User: The target is hemerythrin from Ignavibacteriota, possibly a single domain of it, and the binder is a 73-residue minibinder.

Target sequence: MEESMALINWEEKFQVNLNLIDNQHKKLVAILNRLHESMSKGKGGEVLESVIKDLITYTKTHFADEEKLMIENKYSQYDSHFIEHSNFITKVEQVYNDLSAGKIGLSMELMYFLKNWLLNHIMVVDKKFGDFMQTKSCA

Starting binder: MVEKIFDEFLEKYKDNPKLQEALKEMRKLYRKGEFTAEKFIELLRKYAPDLADEVYKEAVKAYRKVYKAILNQ

Where do they meet?

Model: Mostly along the target's helical stretch from D79 to T90, where nonpolar F82, I83 and I89 lie among acidic and polar residues. The binder's fourth helix supplies most of the contacts, helped by its other helices and a loop. Every structure and binding outcome here comes from computation rather than experiment.

User: True or false: relative to the starting binder, V60I is predicted to favor binding.

Model: False; predicted binding is about the same. Binder V60, in helix 4, rests against target D79, and isoleucine does likewise, its extra carbon finding no new partner. The starting design remains the running best.

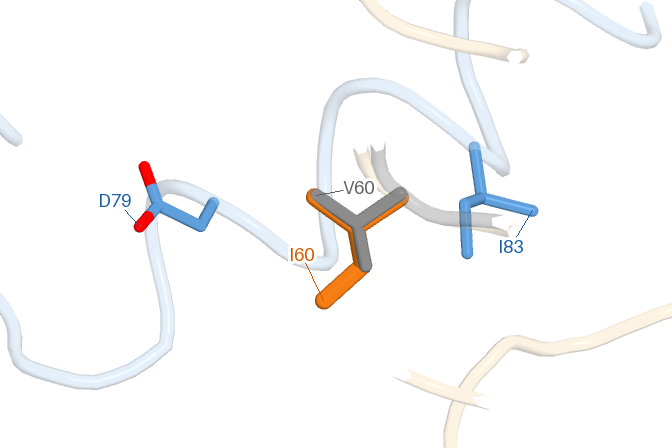
Binder replacement V60I, with the old side chain in gray, the new one in orange, and target D79 and I83 in blue. Throughout, dashed lines are the polar contacts of just the one model drawn; the text goes by what most predictions agree on, which may be fewer bonds.

User: Is Y67R deleterious to binding?

Model: No; it is predicted to be highly advantageous. The binder's helix 4 tyrosine hydrogen-bonds to target E67 and lies against F82, H85, S86 and I89. Arginine keeps touching target F82, forms a salt bridge with E67, and hydrogen-bonds to S86 and the F82 backbone. Its positive, hydrogen-donating tip probably suits these oxygen atoms better. Binder A37 and Y63 also gain contact with target E84 and F82, respectively. This mutant becomes the running best.

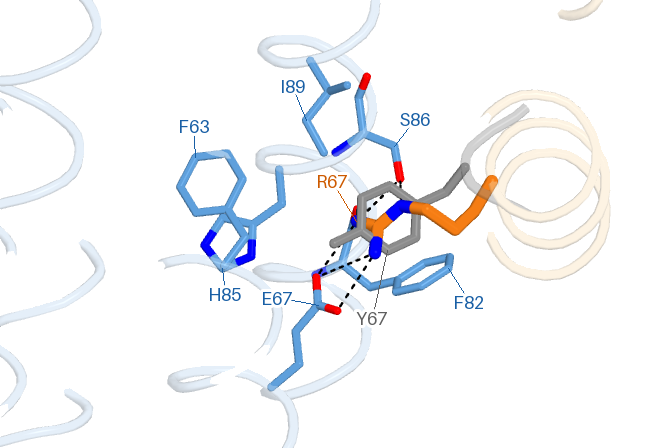
Y67R among target residues including E67, F82 and S86.

User: Tell me what A37Q does to affinity.

Model: It sharply lowers predicted affinity. Binder A37, in helix 3, sits against target S80 and E84, with its backbone hydrogen-bonded to E84. The mutant cannot be placed confidently on the target, so there are no new contacts to compare, but glutamine may be too long for such a close approach. Alanine stays.

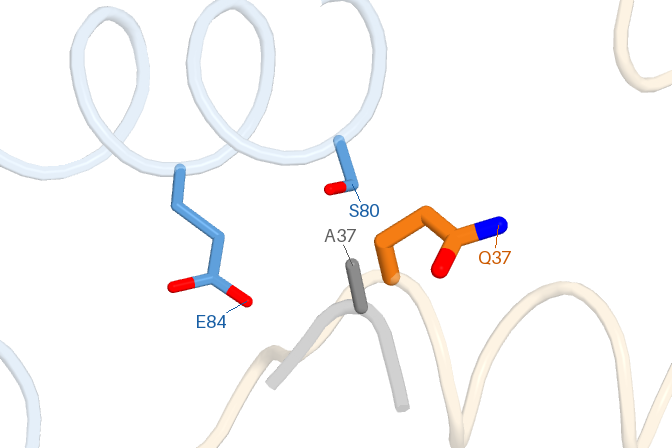
A37Q beside target S80 and E84.

User: Classify I70L as affinity-enhancing, affinity-reducing or neutral.

Model: Affinity-enhancing, by prediction. In binder helix 4, both side chains make nonpolar contact with target I89, but with leucine the backbone also hydrogen-bonds to target K60. Moving the branch farther from the backbone may let this end of the helix settle better. I70L joins Y67R in the running best.

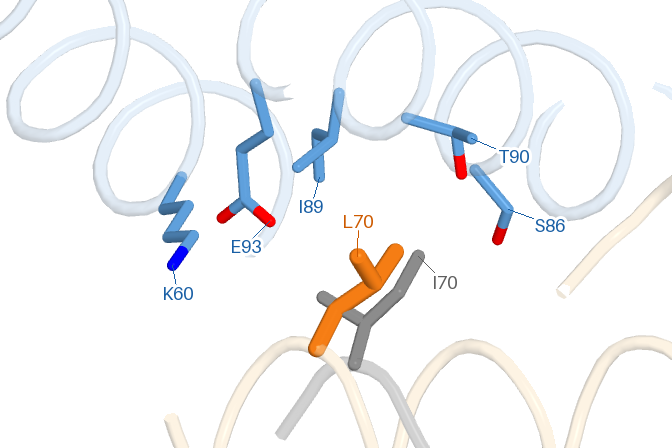
I70L with target K60, I89 and their neighbors.

User: Does binding get worse or better with Q73M?

Model: Most likely neither, according to the prediction. The binder's terminal glutamine hydrogen-bonds to target E93, while methionine simply leans on it. That exchange seems to matter little at the chain's end, and it is not kept.

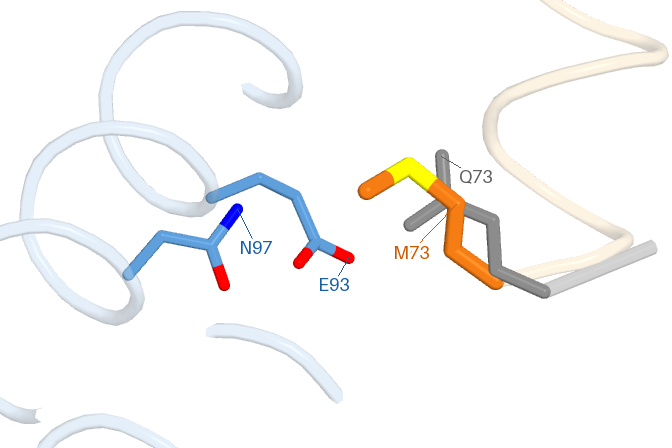
Q73M near target E93 and N97.

User: Does V2L tend to improve or spoil binding?

Model: It is expected to spoil it badly. Binder V2, in helix 1, nestles against target T90, whereas leucine only grazes N87 and T90. Binder F35 and A37 gain contacts, but binder Y30 loses target N87 and binder Y56 loses its hydrogen bond to target S80. The longer side chain may shift the whole fit, so valine stays.

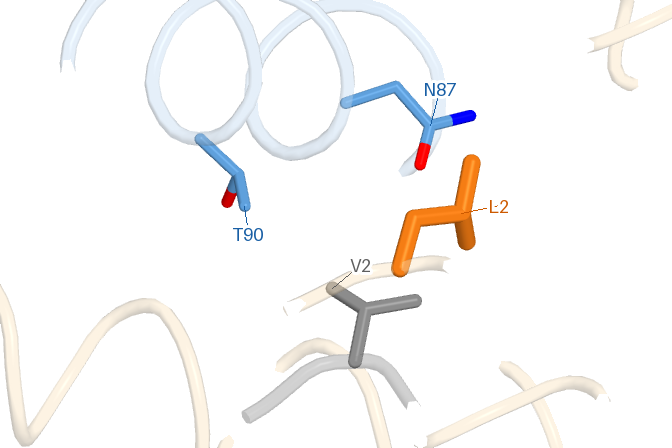
V2L next to target N87 and T90.

User: True or false: relative to the running best, F35Q would favor binding.

Model: False; it is predicted to disfavor binding strongly. Binder F35 reaches from a loop to target I83, a pairing of two nonpolar side chains. Glutamine yields no reliable bound arrangement, plausibly because a polar amide covers that surface poorly. Phenylalanine is retained.

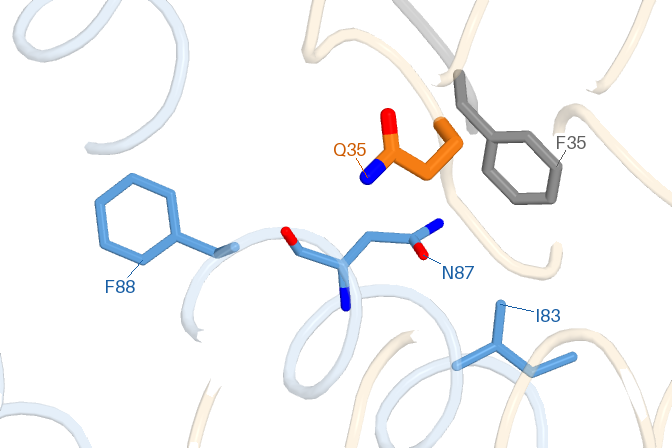
F35Q laid onto the earlier design's pose, with target I83, N87 and F88.

User: Is Y56W deleterious to binding?

Model: No; it is modelled as advantageous. The binder's tyrosine, in helix 4, touches target I83 and hydrogen-bonds to S80. Tryptophan gives up that bond but spreads across target D79, S80 and I83, which suggests that broader coverage is worth more here. The running best now carries Y56W, Y67R and I70L.

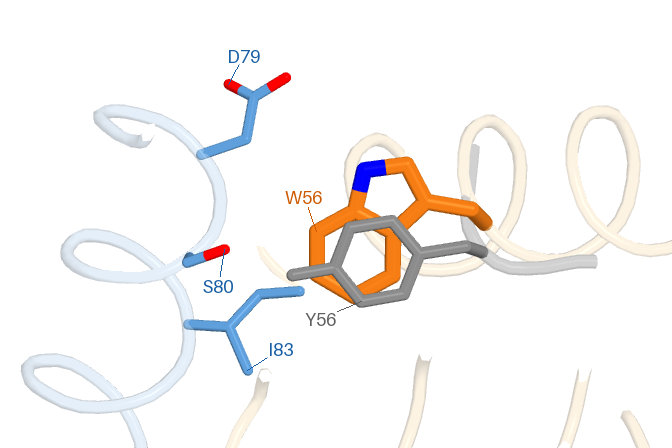
Y56W with target D79, S80 and I83.

User: Tell me what the reversal R67Y does to affinity.

Model: It greatly lowers computed affinity. Tyrosine still hydrogen-bonds to target E67 and meets F82, H85 and S86, but arginine's salt bridge and its bonds to S86 and the F82 backbone vanish. Elsewhere, binder V60 gains a contact while A37 and W56 lose some. This supports the inference that the charged network matters, and arginine stays.

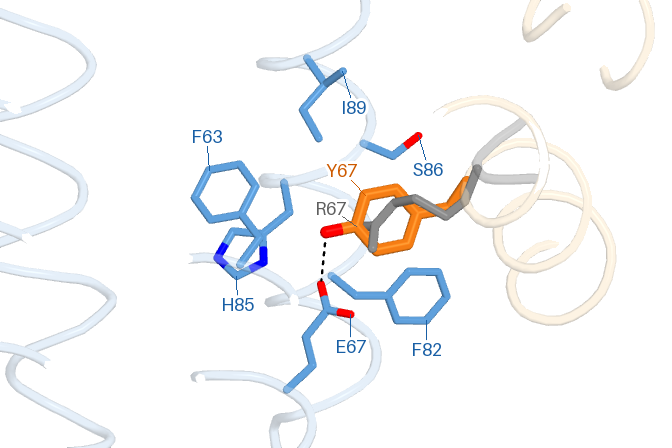
R67Y among target residues including E67, F82, H85 and S86.

User: How would you classify V60R: enhancing, reducing or neutral?

Model: Strongly affinity-reducing in the prediction. Arginine keeps valine's contact with target D79 and adds a salt bridge to it, but the backbone bond from binder L70 to target K60 disappears. Binder R64 already pairs with target D79, so another long, positive side chain may disturb the fit more than it helps. The mutant is dropped.

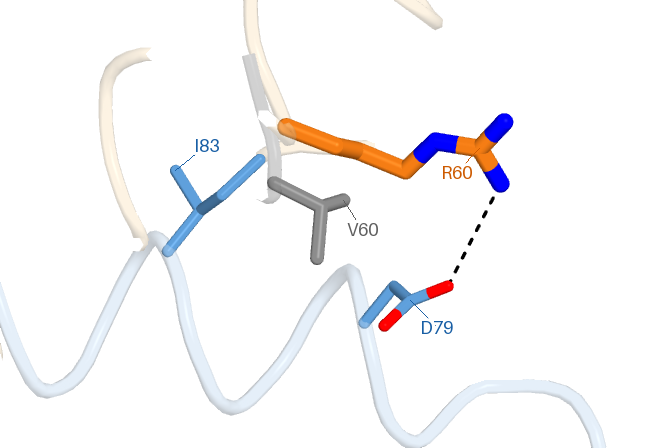
V60R beside target D79 and I83.

User: Can you tell me whether binding gets worse or better with A37L?

Model: Much worse, the prediction says. Alanine's close fit against target S80 and E84 gives way to a complex with no dependable placement. Since nonpolar leucine fares like polar glutamine, size is the likelier problem. The running best keeps alanine.

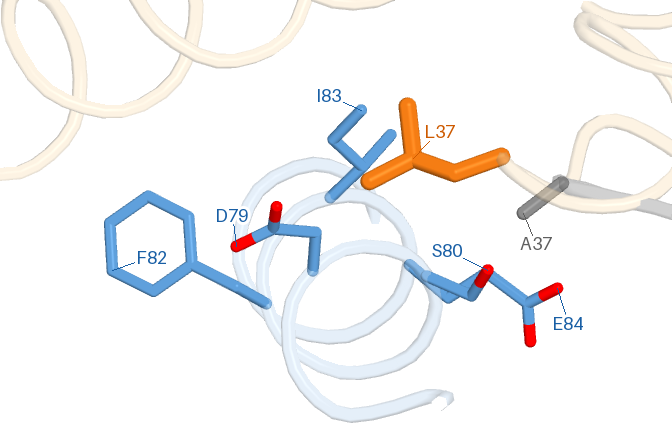
A37L laid onto the earlier design's pose, near target S80, I83 and E84.

User: Let me know whether V60K tends to improve or spoil binding.

Model: It tends to spoil modelled binding. Lysine touches target D79, as valine does, and forms a salt bridge with it. However, binder R64 loses its own bridge there, and binder W56 loses contact with target D79 and S80. The new pairing appears to displace existing ones, so valine remains.

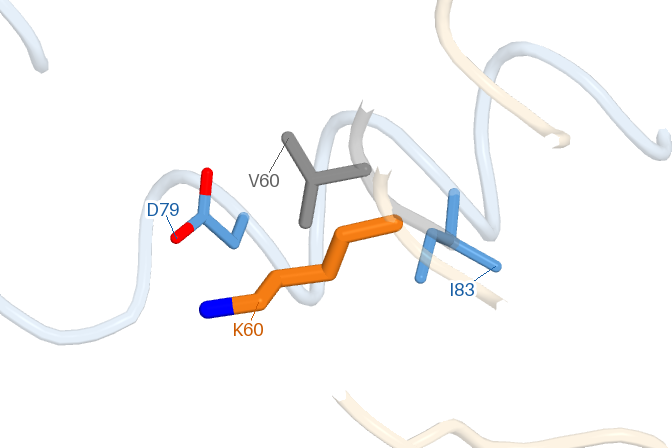
V60K beside target D79 and I83.

User: True or false: L70Y would favor binding over the running best.

Model: False; it is expected to disfavor binding heavily. Tyrosine lies against target K60 and I89, but the backbone hydrogen bond to K60 seen with leucine is gone. The ring may be too bulky to allow that geometry. Leucine stays.

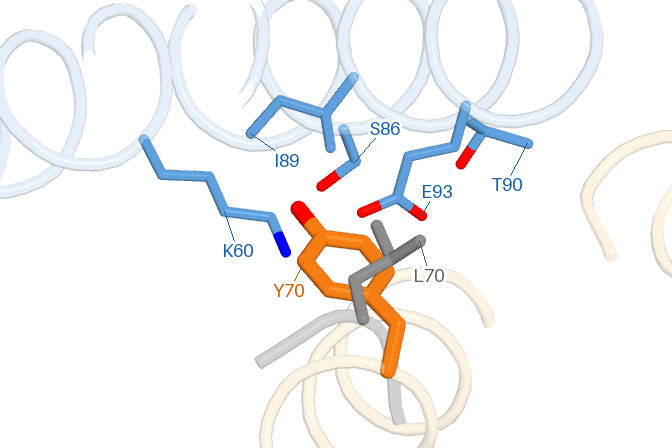
L70Y with target K60, I89 and their neighbors.

User: Is L70V deleterious to binding?

Model: Yes, it is predicted to be deleterious. Valine only brushes target K60, I89, T90 and E93, lacking both leucine's firm contact with I89 and the backbone bond. It is probably too short, and it is not carried forward.

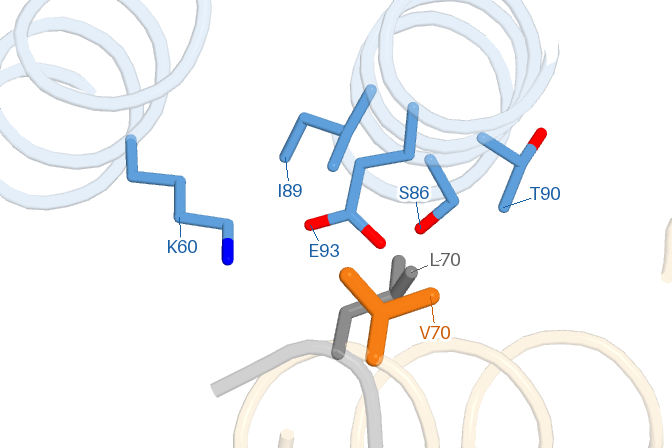
L70V near target K60, I89, T90 and E93.

User: Tell me what V2T does to affinity.

Model: It lowers predicted affinity steeply. Threonine trades valine's contact with target T90 for a hydrogen bond to N87, and binder Y63 loses contact with target S86. Threonine and valine are similar in size, so nonpolar character seems to matter here too. Valine is kept.

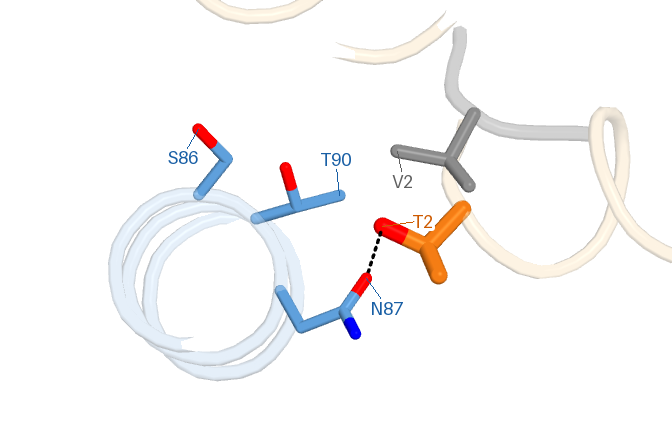
V2T next to target S86, N87 and T90.

User: Classify I41N by its effect on affinity.

Model: Neutral, as computed. Binder I41, in helix 3, only skims target S80, and asparagine makes no lasting target contact, so there is apparently little to lose. The running best is unchanged.

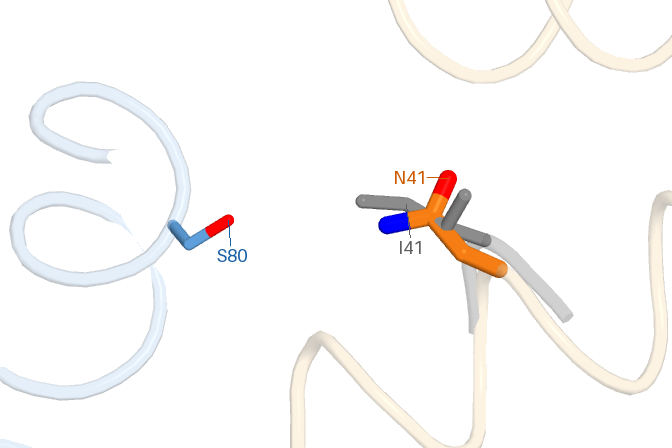
I41N near target S80.

User: Does binding get worse or better with F35Y?

Model: Worse, going by the prediction. Both rings rest on target I83, so the contacts do not explain the drop. The added hydroxyl may be unwelcome there, which would fit the result with polar glutamine. Phenylalanine stays.

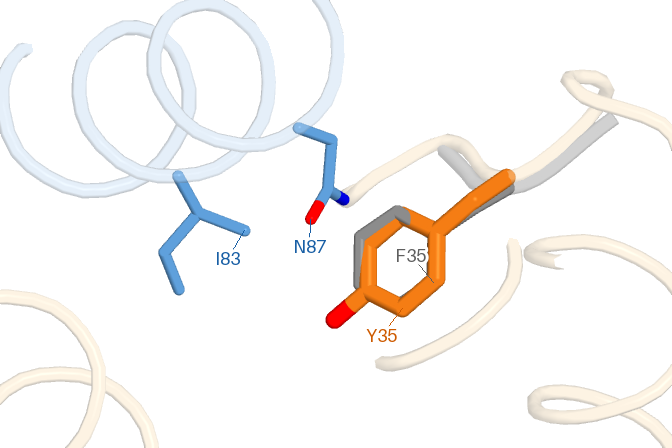
F35Y with target I83 and N87.

User: Does A62V tend to improve or spoil binding?

Model: It is predicted to spoil it severely. Neither residue at this helix 4 position holds a steady target contact. Binder V2, F35 and T36 actually gain contacts, with target N87, E84 and V125 respectively, which leaves the loss unexplained. Valine might strain the binder's own helix or its packing. The replacement is not kept.

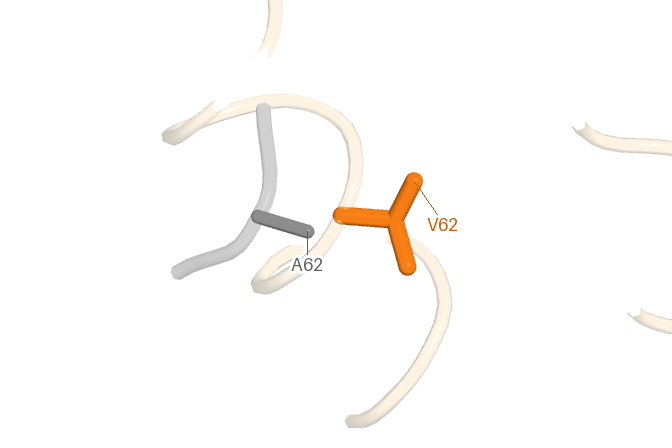
A62V in the binder, with no target residue close enough to be drawn.

User: Which design is best overall?

Model: The one carrying Y56W, Y67R and I70L. It is predicted to bind far better than the start, and its modelled interface is confident.

Final binder: MVEKIFDEFLEKYKDNPKLQEALKEMRKLYRKGEFTAEKFIELLRKYAPDLADEVWKEAVKAYRKVRKALLNQ

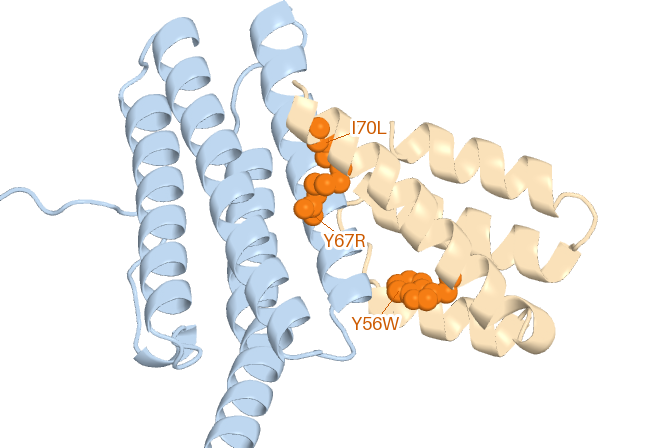
The whole final complex, with the target in pale blue, the binder in pale orange, and the side chains changed by Y56W, Y67R and I70L as orange spheres.

User: What does this target want from a binder?

Model: The predictions favor an interface carried by binder helix 4. Arginine at 67 engages target E67, S86 and the F82 backbone, tryptophan at 56 covers target D79, S80 and I83, and leucine at 70 meets target I89 while its backbone bonds to target K60. Binder Y63 and R64 add bonds to target N87 and D79, respectively, though no mutant tests them.

Around these, the predictions favor valine at binder position 2, phenylalanine at 35, tiny alanine at 37, and valine or isoleucine at 60, while 41 and 73 tolerate the replacements tried. They argue against extra length or polarity at 2, polar groups at 35, more bulk at 37 or 62, and a shorter or aromatic side chain at 70. They also disfavor a positive residue at 60, even though it forms a salt bridge, so a new contact is best judged alongside whatever the rest of the interface gives up.